The target is a lipocalin-like domain-containing protein from an unclassified Geobacter: MKRSLCLITIFMLIAIGCSKPETRLIGKWKSPTVQGFVAEFNKDNTGFTSTVVPGHAGKIAAEMNKLPFKWTISKDGKIKINEDKAEYFGKLAGNTLELEVNGATVVLEKAK

The starting binder is an antibody Fv, numbered sequentially along each chain: VH: EVQLLESGGGLVQPGGSLRLSCAASGFTLKDDIMSWVRQAPGKGLEWVSAISRDGSSTYYADSVKGRFTISRDNSKNTLYLQMNSLRAEDTAVYYCARLIMIRSIRIDLWGRGTLVTVSS VL: QSVLTQPPSVSAAPGQKVTISCSGSSSNIGSNAVSWYQQLPGTAPKLLIYDNNKRASGIPDRFSGSKSGTSATLGITGLQTGDEADYYCGTFDDNLDELVFGGGTKLTVL

Computed backbone of the complex, before any changes:
């Protein structure tokens, strides 16, 4: 039963045993410590970071604040992000994503 | 030292077109969300348009949708507003503006403005 | 017919204080932070107050802001002749999905 739920379309509880680093990374991430900071990793190896404003303004702010990037991930879970001419690194550890930005580590958690 | 300088305003007939430019100096435009705000003579301020840092997302007030196009060239540190199908009610001073969307939405830097007059 | 309502004008003598009101609704001032802008004659606006009550860089502490319910207030103490200007409140409106401004208040220092 667990193996049969390792499907590409929906990653439920059972997909944990089948998840590749890429599959675990794809999705939305939010920082519990840097208020309003979010990151999204897409299937096509694109993504963005953004800062949102609370409330209804959050929709326009999220769209306007996007900083697009491209990414790759190695089998050992090391992440490389190319944003404009800059290169950033991170790692995926369980349900936690760590990004190294300007010499600081930003910790993110998977959103929904 | 941080400045925005608009250019390209002038007199134009109704139905005409005009392109505004805004040169940024003292800072790198690519790091900021940019906007145009206008002020008709003797009137208040109206938010016209905004553009994301990389230009991928734009906003337009309903009064200008389909007629105006905001764009940017980050390699030239310059913001643009292409205005087509101009009308008398578009007569205003147009301000280039830096828009902040962190915690709240506000404008923290204004250019000096450029006057657009739409008249026969 | 600004979304935000301001008195058209206010006046007071040098050294005195004034307040400028900005009245809105639950979709704008009631839900979103207010900013204030000063426009000196013949010049572009500049930011005075953001996040309801925070002064922008270089703004003296005789300028203050507050918000209560769906209304905001700009306070100016120790009035100087150089304070003669138009003053605008601004905030985001949740229904319009846009930054909206008051109609402006002309301050005269007599």
């Amino acid at each position: 039963m667990k193996r049969s739920l390792c499907l590409i379309t929906i990653f439920m509880l059972i997909a944990i045993g089948c998840s590749k680093p890429e599959t675990r990374l794809i999705g939305k991430w939010k920082s519990p410590t840097v208020q309003g900071f979010v990151a999204e990793f897409n299937k096509d190896n694109t993504g963005f970071t953004s800062t949102v404003v609370p409330g209804h303004a959050g929709k326009i702010a999220a769209e306007m604040n996007k900083l697009p990037f491209k990414w790759t991930i190695s089998k050992d879970g090391k992440i490389k992000i190319n944003e404009d001419k800059a290169e950033y690194f991170g790692k995926l550890a369980g349900n936690t994503l760590e990004l190294e930005v300007n010499g600081a580590t930003v910790v993110l958690e998977k959103a929904k | 030292e941080v400045q925005l300088l608009e250019s390209g305003g002038g007199l134009v007939q109704p139905g005409g077109s005009l392109r505004l430019s805004c040169a940024a100096s003292g800072f790198t435009l690519k790091d900021d969300i940019m906007s145009w705000v206008r002020q008709a003579p003797g009137k208040g301020l109206e938010w016209v348009s905004a553009i994301s840092r990389d230009g991928s997302s734009t906003y337009y007030a309903d009064s200008v949708k389909g007629r105006f196009t905001i764009s940017r060239d980050n390699s030239k540190n310059t913001l643009y507003l292409q205005m087509n199908s101009l009308r008398a009610e578009d007569t205003a001073v147009y301000y280039c503006a830096r828009l902040i969307m962190i915690r709240s939405i506000r404008i923290d830097l204004w250019g000096r403005g450029t006057l657009v007059t739409v008249s026969s | 017919q600004s979304v935000l309502t301001q008195p058209p004008s206010v006046s007071a003598a040098p050294g005195q204080k004034v307040t400028i009101s900005c009245s809105g609704s639950s979709s704008n001032i009631g839900s979103n932070a207010v900013s204030w802008y000063q426009q000196l004659p013949g010049t572009a606006p500049k930011l005075l107050i953001y996040d309801n009550n925070k002064r922008a860089s270089g703004i003296p502490d005789r300028f203050s802001g507050s918000k209560s319910g769906t209304s905001a207030t700009l306070g100016i103490t120790g009035l100087q002749t150089g304070d003669e200007a138009d003053y605008y409140c601004g905030t985001f409106d949740d229904n319009l999905d846009e930054l909206v401004f008051g109609g402006g208040t002309k301050l005269t220092v007599l």

The site centers on a helical stretch of the target that includes His56, Ala57, Ile60, Ala61, Glu63, Met64 and Asn65, with strand and loop residues nearby. At the outset, heavy-chain Ile33, Ser52 and Met101 surround target Met64, while heavy-chain Arg53 and Ser57 hydrogen-bond to target Asn65 and Glu63, respectively. Light-chain Phe92 lies against target Ala57 and Ile60, and light-chain Asp94 against His56.

All structures and outcomes here are model predictions, untested by experiment. Each variant is built on and compared with the template, the best design up to that point.

## Variant 1

Light-chain A56P leaves the modelled interaction essentially unchanged. Neither alanine nor proline at this CDR-L2 position makes a lasting contact with the target, which probably explains the indifference. The template stays.

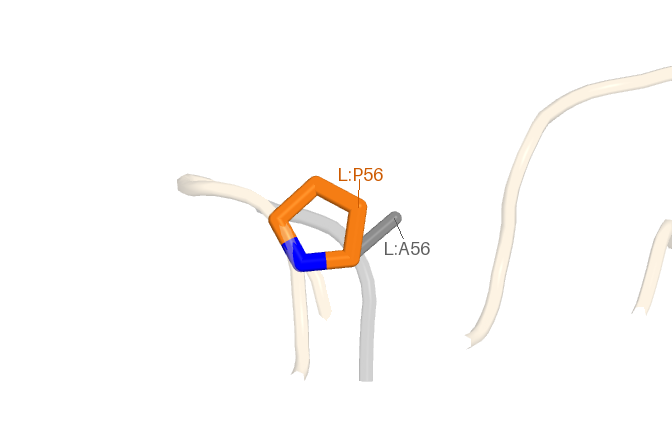
Light-chain A56P, with no target residue near enough to draw; close-ups show old side chains in gray, new ones in orange and target residues in blue. Each close-up shows one of several predicted models, with close polar atoms joined by dashes; the text goes by what most predictions agree on, which may be fewer bonds.

## Variant 2

Heavy-chain I33F+R53H+R103S+S104G is computed to be strongly unfavorable and is dropped. In the template, Ile33 rests on target Met64 and Asn65, Arg53 hydrogen-bonds to Asn65, and Arg103 and Ser104 graze Val53. The variant has no reliable pose. A bulkier ring at 33 or a shorter reach at 53 could disturb the fit, but neither is isolated.

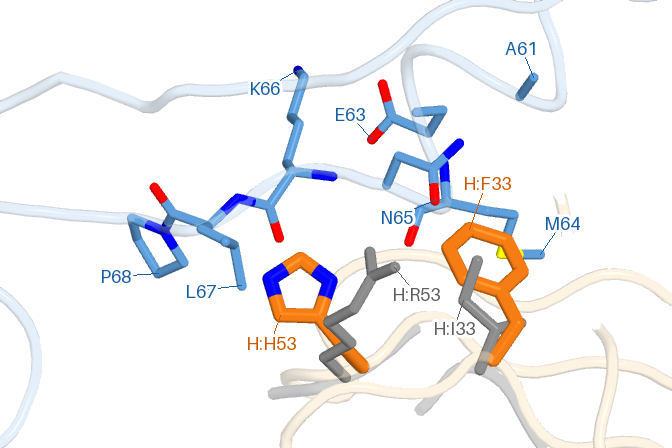
Heavy-chain I33F+R53H, overlaid on the template's pose, near target Met64, Asn65 and Leu67.

## Variant 3

Heavy-chain A50G+R53V+S104T with light-chain D94P underperforms in silico and is set aside. Valine cannot reproduce the side-chain hydrogen bonding of Arg53, the partner of target Asn65, and proline constrains the backbone where Asp94 meets target His56. Ala50 and Ser104 touch the target only lightly. With the new pose uncertain, the cause remains open.

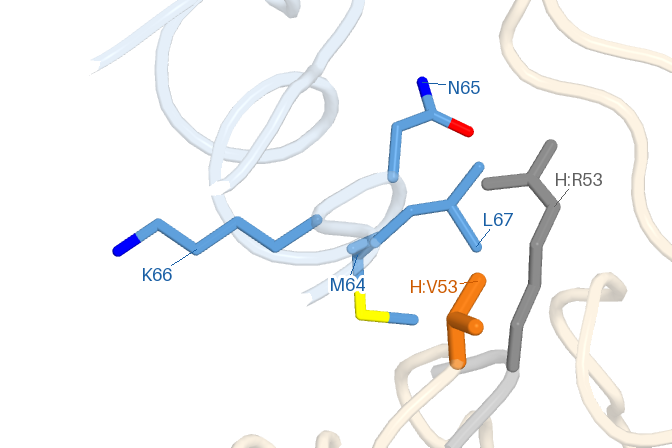
Heavy-chain R53V beside target Met64, Asn65, Lys66 and Leu67.

## Variant 4

With heavy-chain A50V+S52Y+R103Y and light-chain F92W, the modelled interaction gets weaker, so the template stands. Ala50 and Ser52 lie by target Met64, Arg103 skims Val53, and Phe92 covers Ala57 and Ile60. Enlarging side chains at close contacts may crowd the helix, though no dependable pose is available to show it.

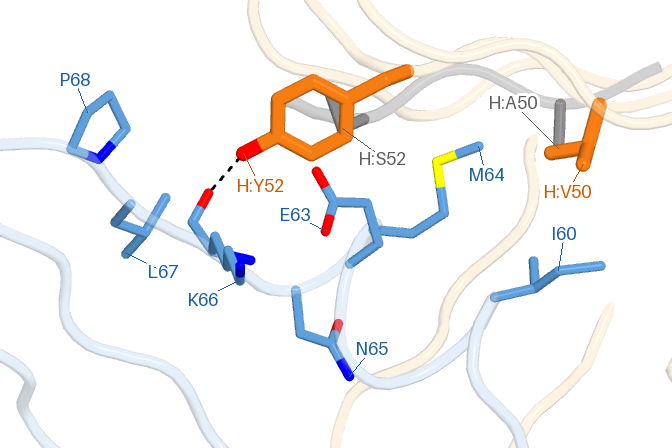
Heavy-chain S52Y+A50V near target Ile60, Glu63, Met64 and Asn65.

## Variant 5

Heavy-chain I33S is computed to be neutral and is not adopted. Isoleucine's packing against target Met64 and Asn65 gives way to a serine hydrogen bond with Asn65, while heavy-chain Tyr59 gains contact with Met64. These gains plausibly offset the lost nonpolar surface in this CDR-H1 position.

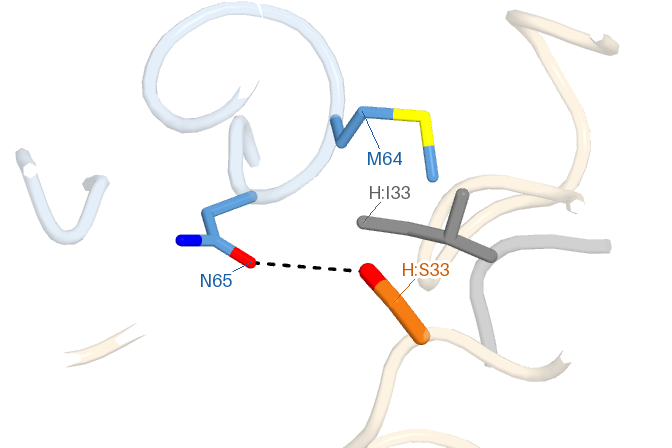
Heavy-chain I33S with target Met64 and Asn65.

## Variant 6

Heavy-chain S57A with light-chain F92N is computed to be unfavorable and is discarded. Alanine lacks the hydroxyl of Ser57, which hydrogen-bonds to target Glu63. Asparagine puts a small polar group where an aromatic ring covered target Ala57 and Ile60. Either loss could matter, and the variant's placement is too uncertain to say more.

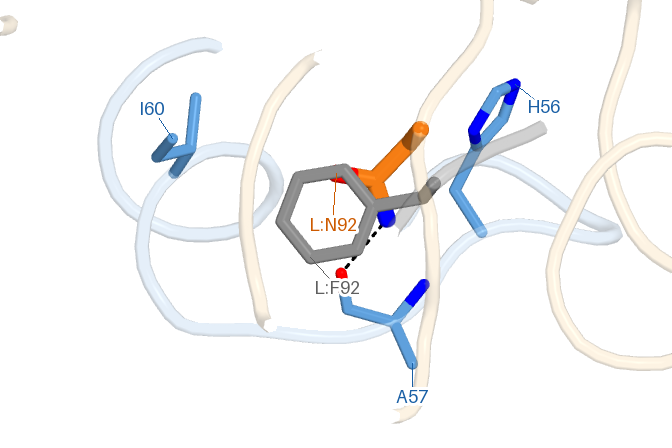
Light-chain F92N facing target His56, Ala57 and Ile60.

## Variant 7

Heavy-chain S52G outperforms in silico and becomes the template. Serine presses against target Met64, whereas glycine only brushes it. Yet heavy-chain Arg53 gains a backbone-to-backbone hydrogen bond with Met64, Tyr59 packs against that methionine, and Lys30 forms a salt bridge with target Glu83.

Removing the side chain probably lets CDR-H2 settle more closely against the helix. A residue can thus give up contact of its own while its neighbors gain.

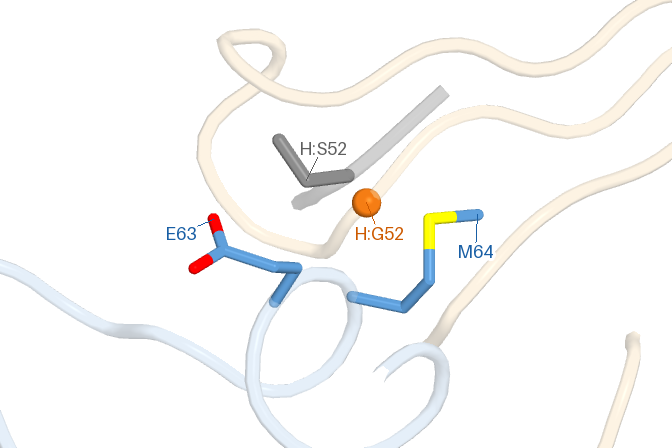
Heavy-chain S52G next to target Glu63 and Met64.

## Variant 8

The modelled interaction gets much weaker with heavy-chain A50Y+S57W, which is not kept. Ala50 sits at the fringe of target Met64, and Ser57 hydrogen-bonds to the backbone of Glu63. No credible pose emerges for the variant. Two large, rigid rings may be more than the space beside the helix can hold.

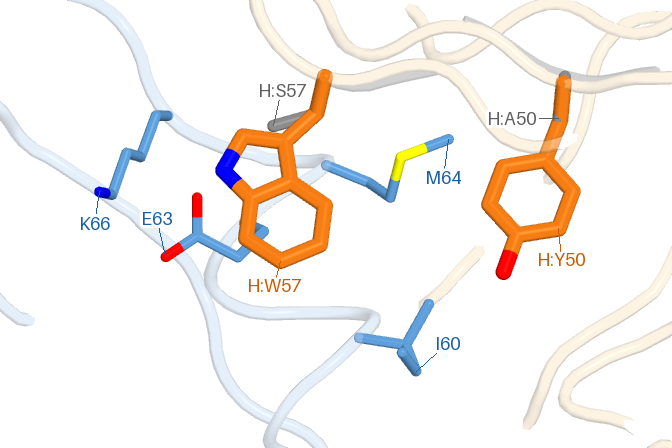
Heavy-chain S57W+A50Y, overlaid on the template's pose, near target Ile60, Glu63, Met64 and Lys66.

## Variant 9

Heavy-chain D54S+S57K is computed to be favorable, and both changes are carried forward. Serine at 54 keeps aspartate's contact with target Pro68. Lysine at 57 trades the hydrogen bond to the Glu63 backbone for packing against Met64.

Lysine's flexible hydrocarbon stem suits a methionine neighbor. The pair also makes CDR-H2 more positive, which may help near the target's acidic residues. The two contributions cannot be separated.

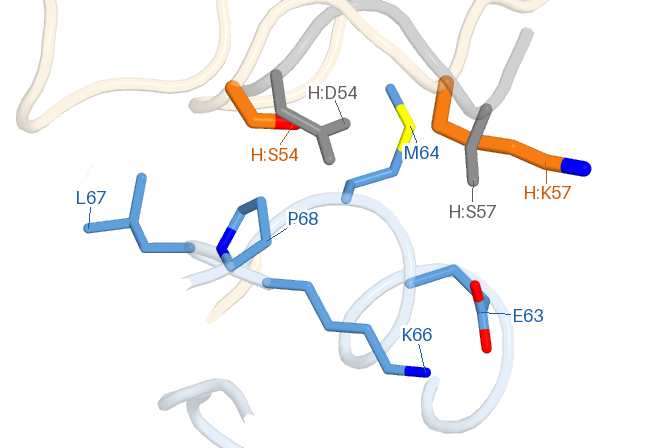
Heavy-chain D54S+S57K with target Glu63, Met64, Lys66 and Pro68.

## Variant 10

Heavy-chain D32Y+A50M+R103P with light-chain S31D strengthens the modelled interaction and supplies the new template. Met50 packs against target Met64, which alanine scarcely reached. Pro103 gives up arginine's faint contact with Val53, and heavy-chain 32 and light-chain 31 have no stable target contact before or after.

Elsewhere, heavy-chain Lys30 gains packing on target Leu67 and Glu83, and Ile102 on Val53. Heavy-chain Met101 loses its contact with Met64 and its backbone hydrogen bond to Asn65, and light-chain Asp97 stops packing on Ile60. A pliable methionine filling space beside Met64 is an attractive explanation, but the gain belongs to all four changes together.

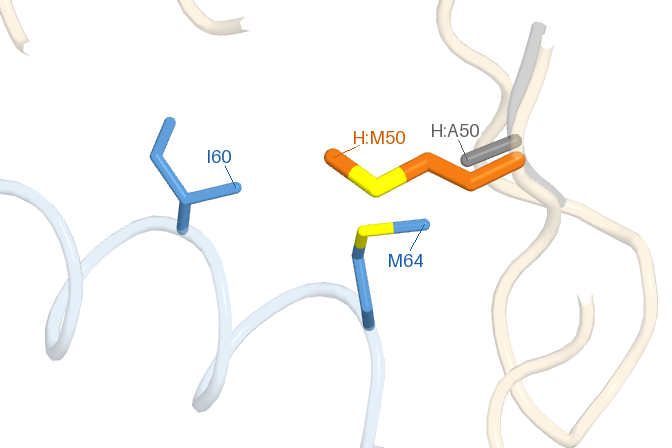
Heavy-chain A50M beside target Ile60 and Met64.

## Variant 11

Heavy-chain K30Y+D31S+I51L+G52D underperforms by a wide margin in silico and is rejected. Tyr30 packs against target Leu67, Glu83 and Asp84 but cannot keep lysine's salt bridge to Glu83. Ser31 newly grazes Leu67, Leu51 stays as marginal to Met64 as isoleucine was, and Asp52 and heavy-chain Met101 now press on Met64.

The added contact evidently does not compensate. The lost ion pair and a carboxylate placed against nonpolar Met64 are both plausible costs.

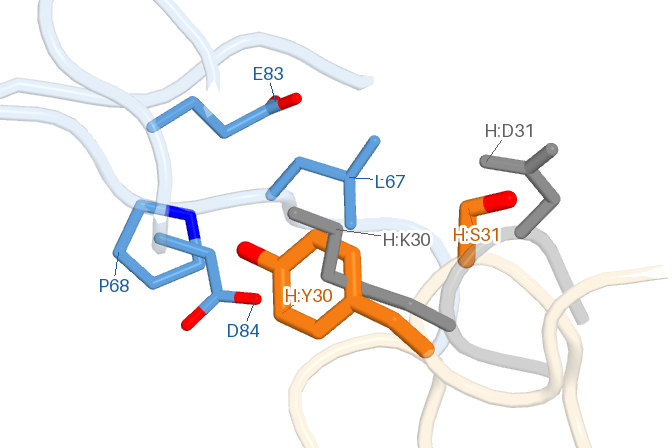
Heavy-chain K30Y+D31S, with the template overlaid on the variant's pose, near target Leu67, Pro68, Glu83 and Asp84.

## Variant 12

Heavy-chain I51F weakens the modelled interaction and is left behind. Both side chains make only glancing contact with target Met64, but heavy-chain Lys30 loses its packing on Leu67 and Glu83. Position 51 usually points into the antibody's own core, so the larger ring may act indirectly by shifting the loops.

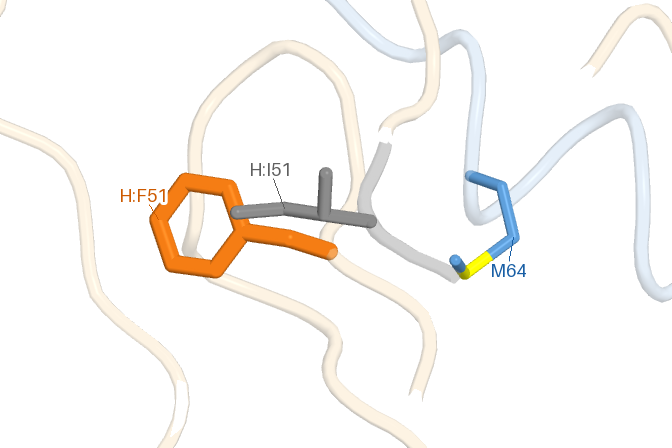
Heavy-chain I51F near target Met64.

## Variant 13

Heavy-chain I33L performs on a par with the template in silico, and Ile33 stays. Leucine lies against target Met64 just as isoleucine does. Together with the serine result, this suggests that position 33 does not require a particular side-chain shape.

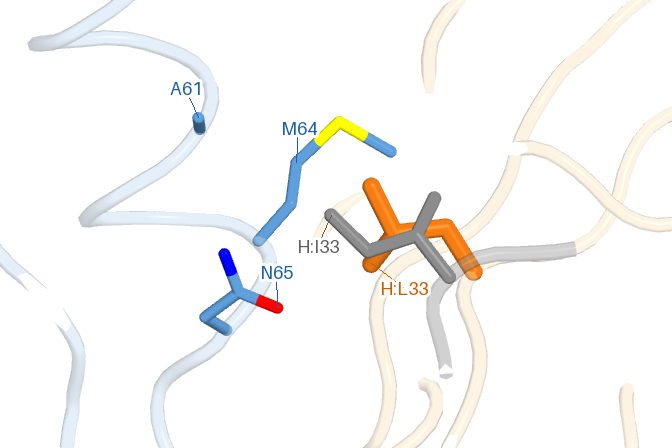
Heavy-chain I33L with target Ala61, Met64 and Asn65.

## Variant 14

Heavy-chain I51V+G52Y is computed to be highly unfavorable and goes no further. Both template residues lie at the edge of target Met64, and the variant cannot be placed with confidence. Tyrosine probably fills the room that glycine opened, although the valine may also contribute.

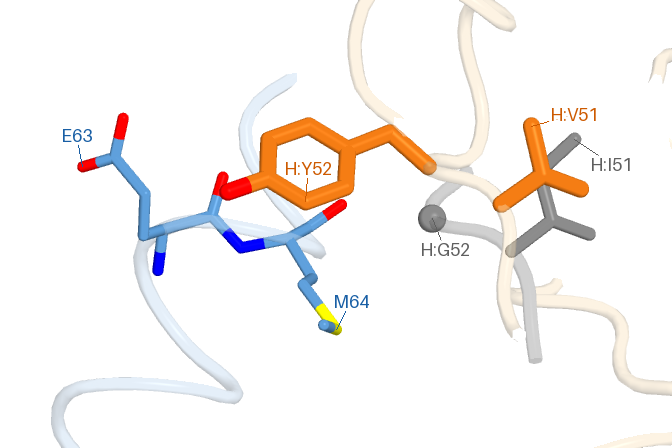
Heavy-chain G52Y+I51V by target Glu63 and Met64.

## Variant 15

For heavy-chain R53W+I102Y, the modelled interaction is far weaker, and the template is retained. Like arginine, Trp53 bonds to the backbone of target Met64, hydrogen-bonds to Asn65 and packs on Asn65 and Leu67, although arginine's bond goes specifically to the Asn65 backbone. Tyr102 keeps contact with target Val53 and adds a hydrogen bond to Gln35, but leaves Thr51. Heavy-chain Lys30 also loses its packing on Leu67 and Glu83.

So much is preserved that the contacts explain the size of the drop only in part.

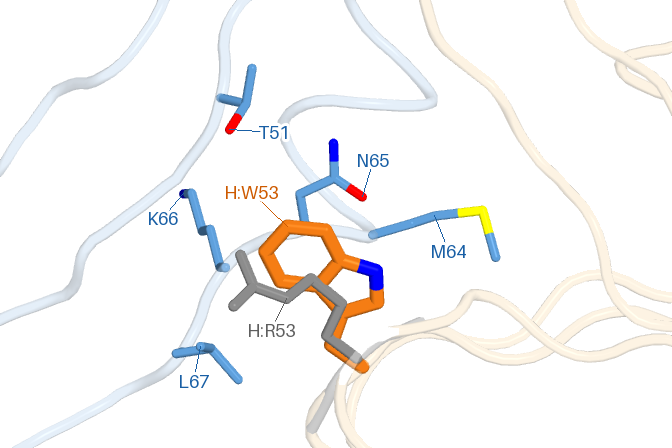
Heavy-chain R53W with target Thr51, Met64, Asn65 and Leu67.

## Variant 16

Heavy-chain I51H with light-chain D94S underperforms markedly in silico and is not taken up. His51, like isoleucine, hardly reaches target Met64. Ser94 still lies against target His56 but loses the backbone hydrogen bond, along with a negative charge beside the histidine. That loss may matter, as may a polar ring at the probably buried position 51.

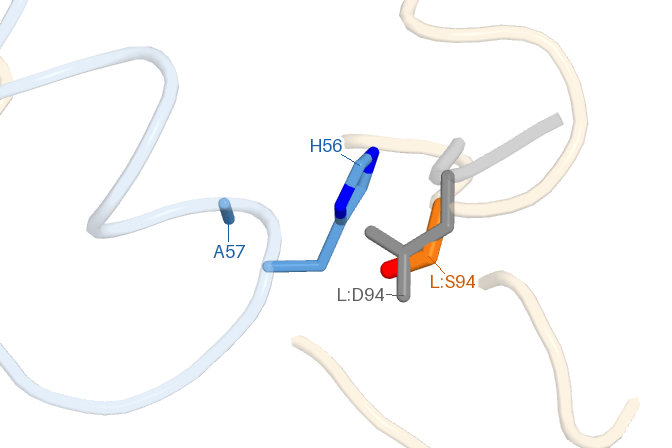
Light-chain D94S beside target His56 and Ala57.

## Variant 17

Heavy-chain Y59N makes little computed difference, so Tyr59 remains. Tyrosine covers target Ile60 and Met64, whereas asparagine just skims Met64, and heavy-chain Lys30 loses contact with Leu67. The contacts do not explain why these losses are tolerated.

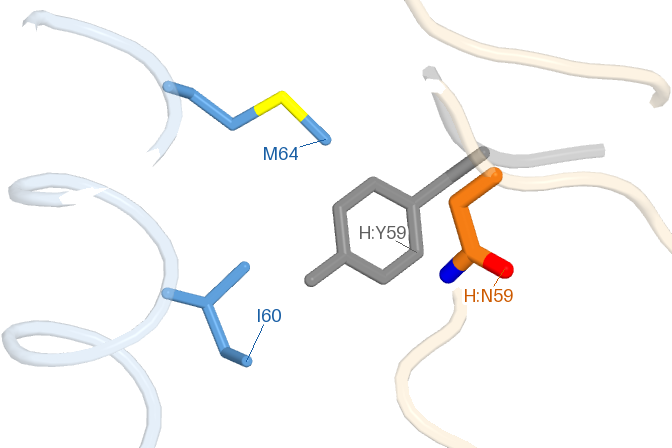
Heavy-chain Y59N near target Ile60 and Met64.

## The resulting design

The best design overall is variant 10: VH: EVQLLESGGGLVQPGGSLRLSCAASGFTLKDYIMSWVRQAPGKGLEWVSMIGRSGSKTYYADSVKGRFTISRDNSKNTLYLQMNSLRAEDTAVYYCARLIMIPSIRIDLWGRGTLVTVSS VL: QSVLTQPPSVSAAPGQKVTISCSGSSSNIGDNAVSWYQQLPGTAPKLLIYDNNKRASGIPDRFSGSKSGTSATLGITGLQTGDEADYYCGTFDDNLDELVFGGGTKLTVL

It carries heavy-chain D32Y+A50M+S52G+D54S+S57K+R103P and light-chain S31D. It far outperforms the starting antibody in silico, and its interface is predicted with confidence.

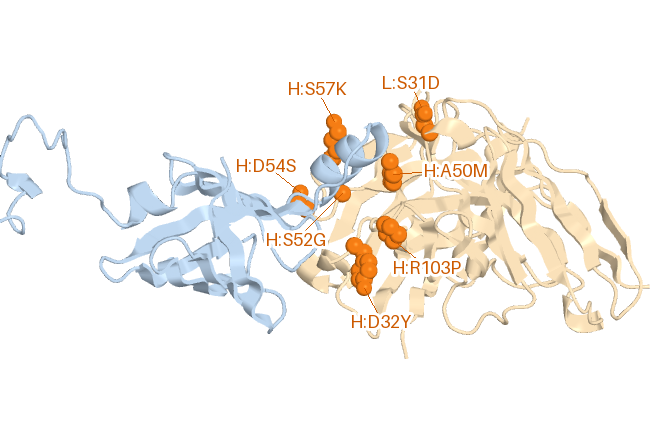
The final complex, with the target in pale blue, the binder in pale orange and side chains that differ from the start as orange spheres.

## What this target wants

The predictions favor enclosing target Met64 with aliphatic or flexible side chains, here heavy-chain Ile33, Met50 and Lys57, while leaving room with Gly52. That glycine is the only gain traced to a single change. Next to it, the favored design keeps Arg53 hydrogen-bonded to the backbone of target Met64 and Asn65, and small Ser54 against Pro68.

Around this center, the predictions favor a positive heavy-chain Lys30 for target Glu83, with nonpolar Met101 on Ala61 and Ile102 on Thr51 and Val53. Light-chain Phe92 provides aromatic cover for target Ala57 and Ile60, while light-chain Asp94 and Asp97 hydrogen-bond to His56. These assignments rest on modelled contacts and combined changes, so they are less certain. Heavy-chain 33 tolerates serine or leucine, and 59 tolerates asparagine.

The predictions argue for keeping heavy-chain Ile51, where phenylalanine alone is unfavorable. They also discourage new aromatic rings at heavy-chain 50, 52, 53 and 57, and an acidic side chain at 52, although each of these appears only alongside other changes.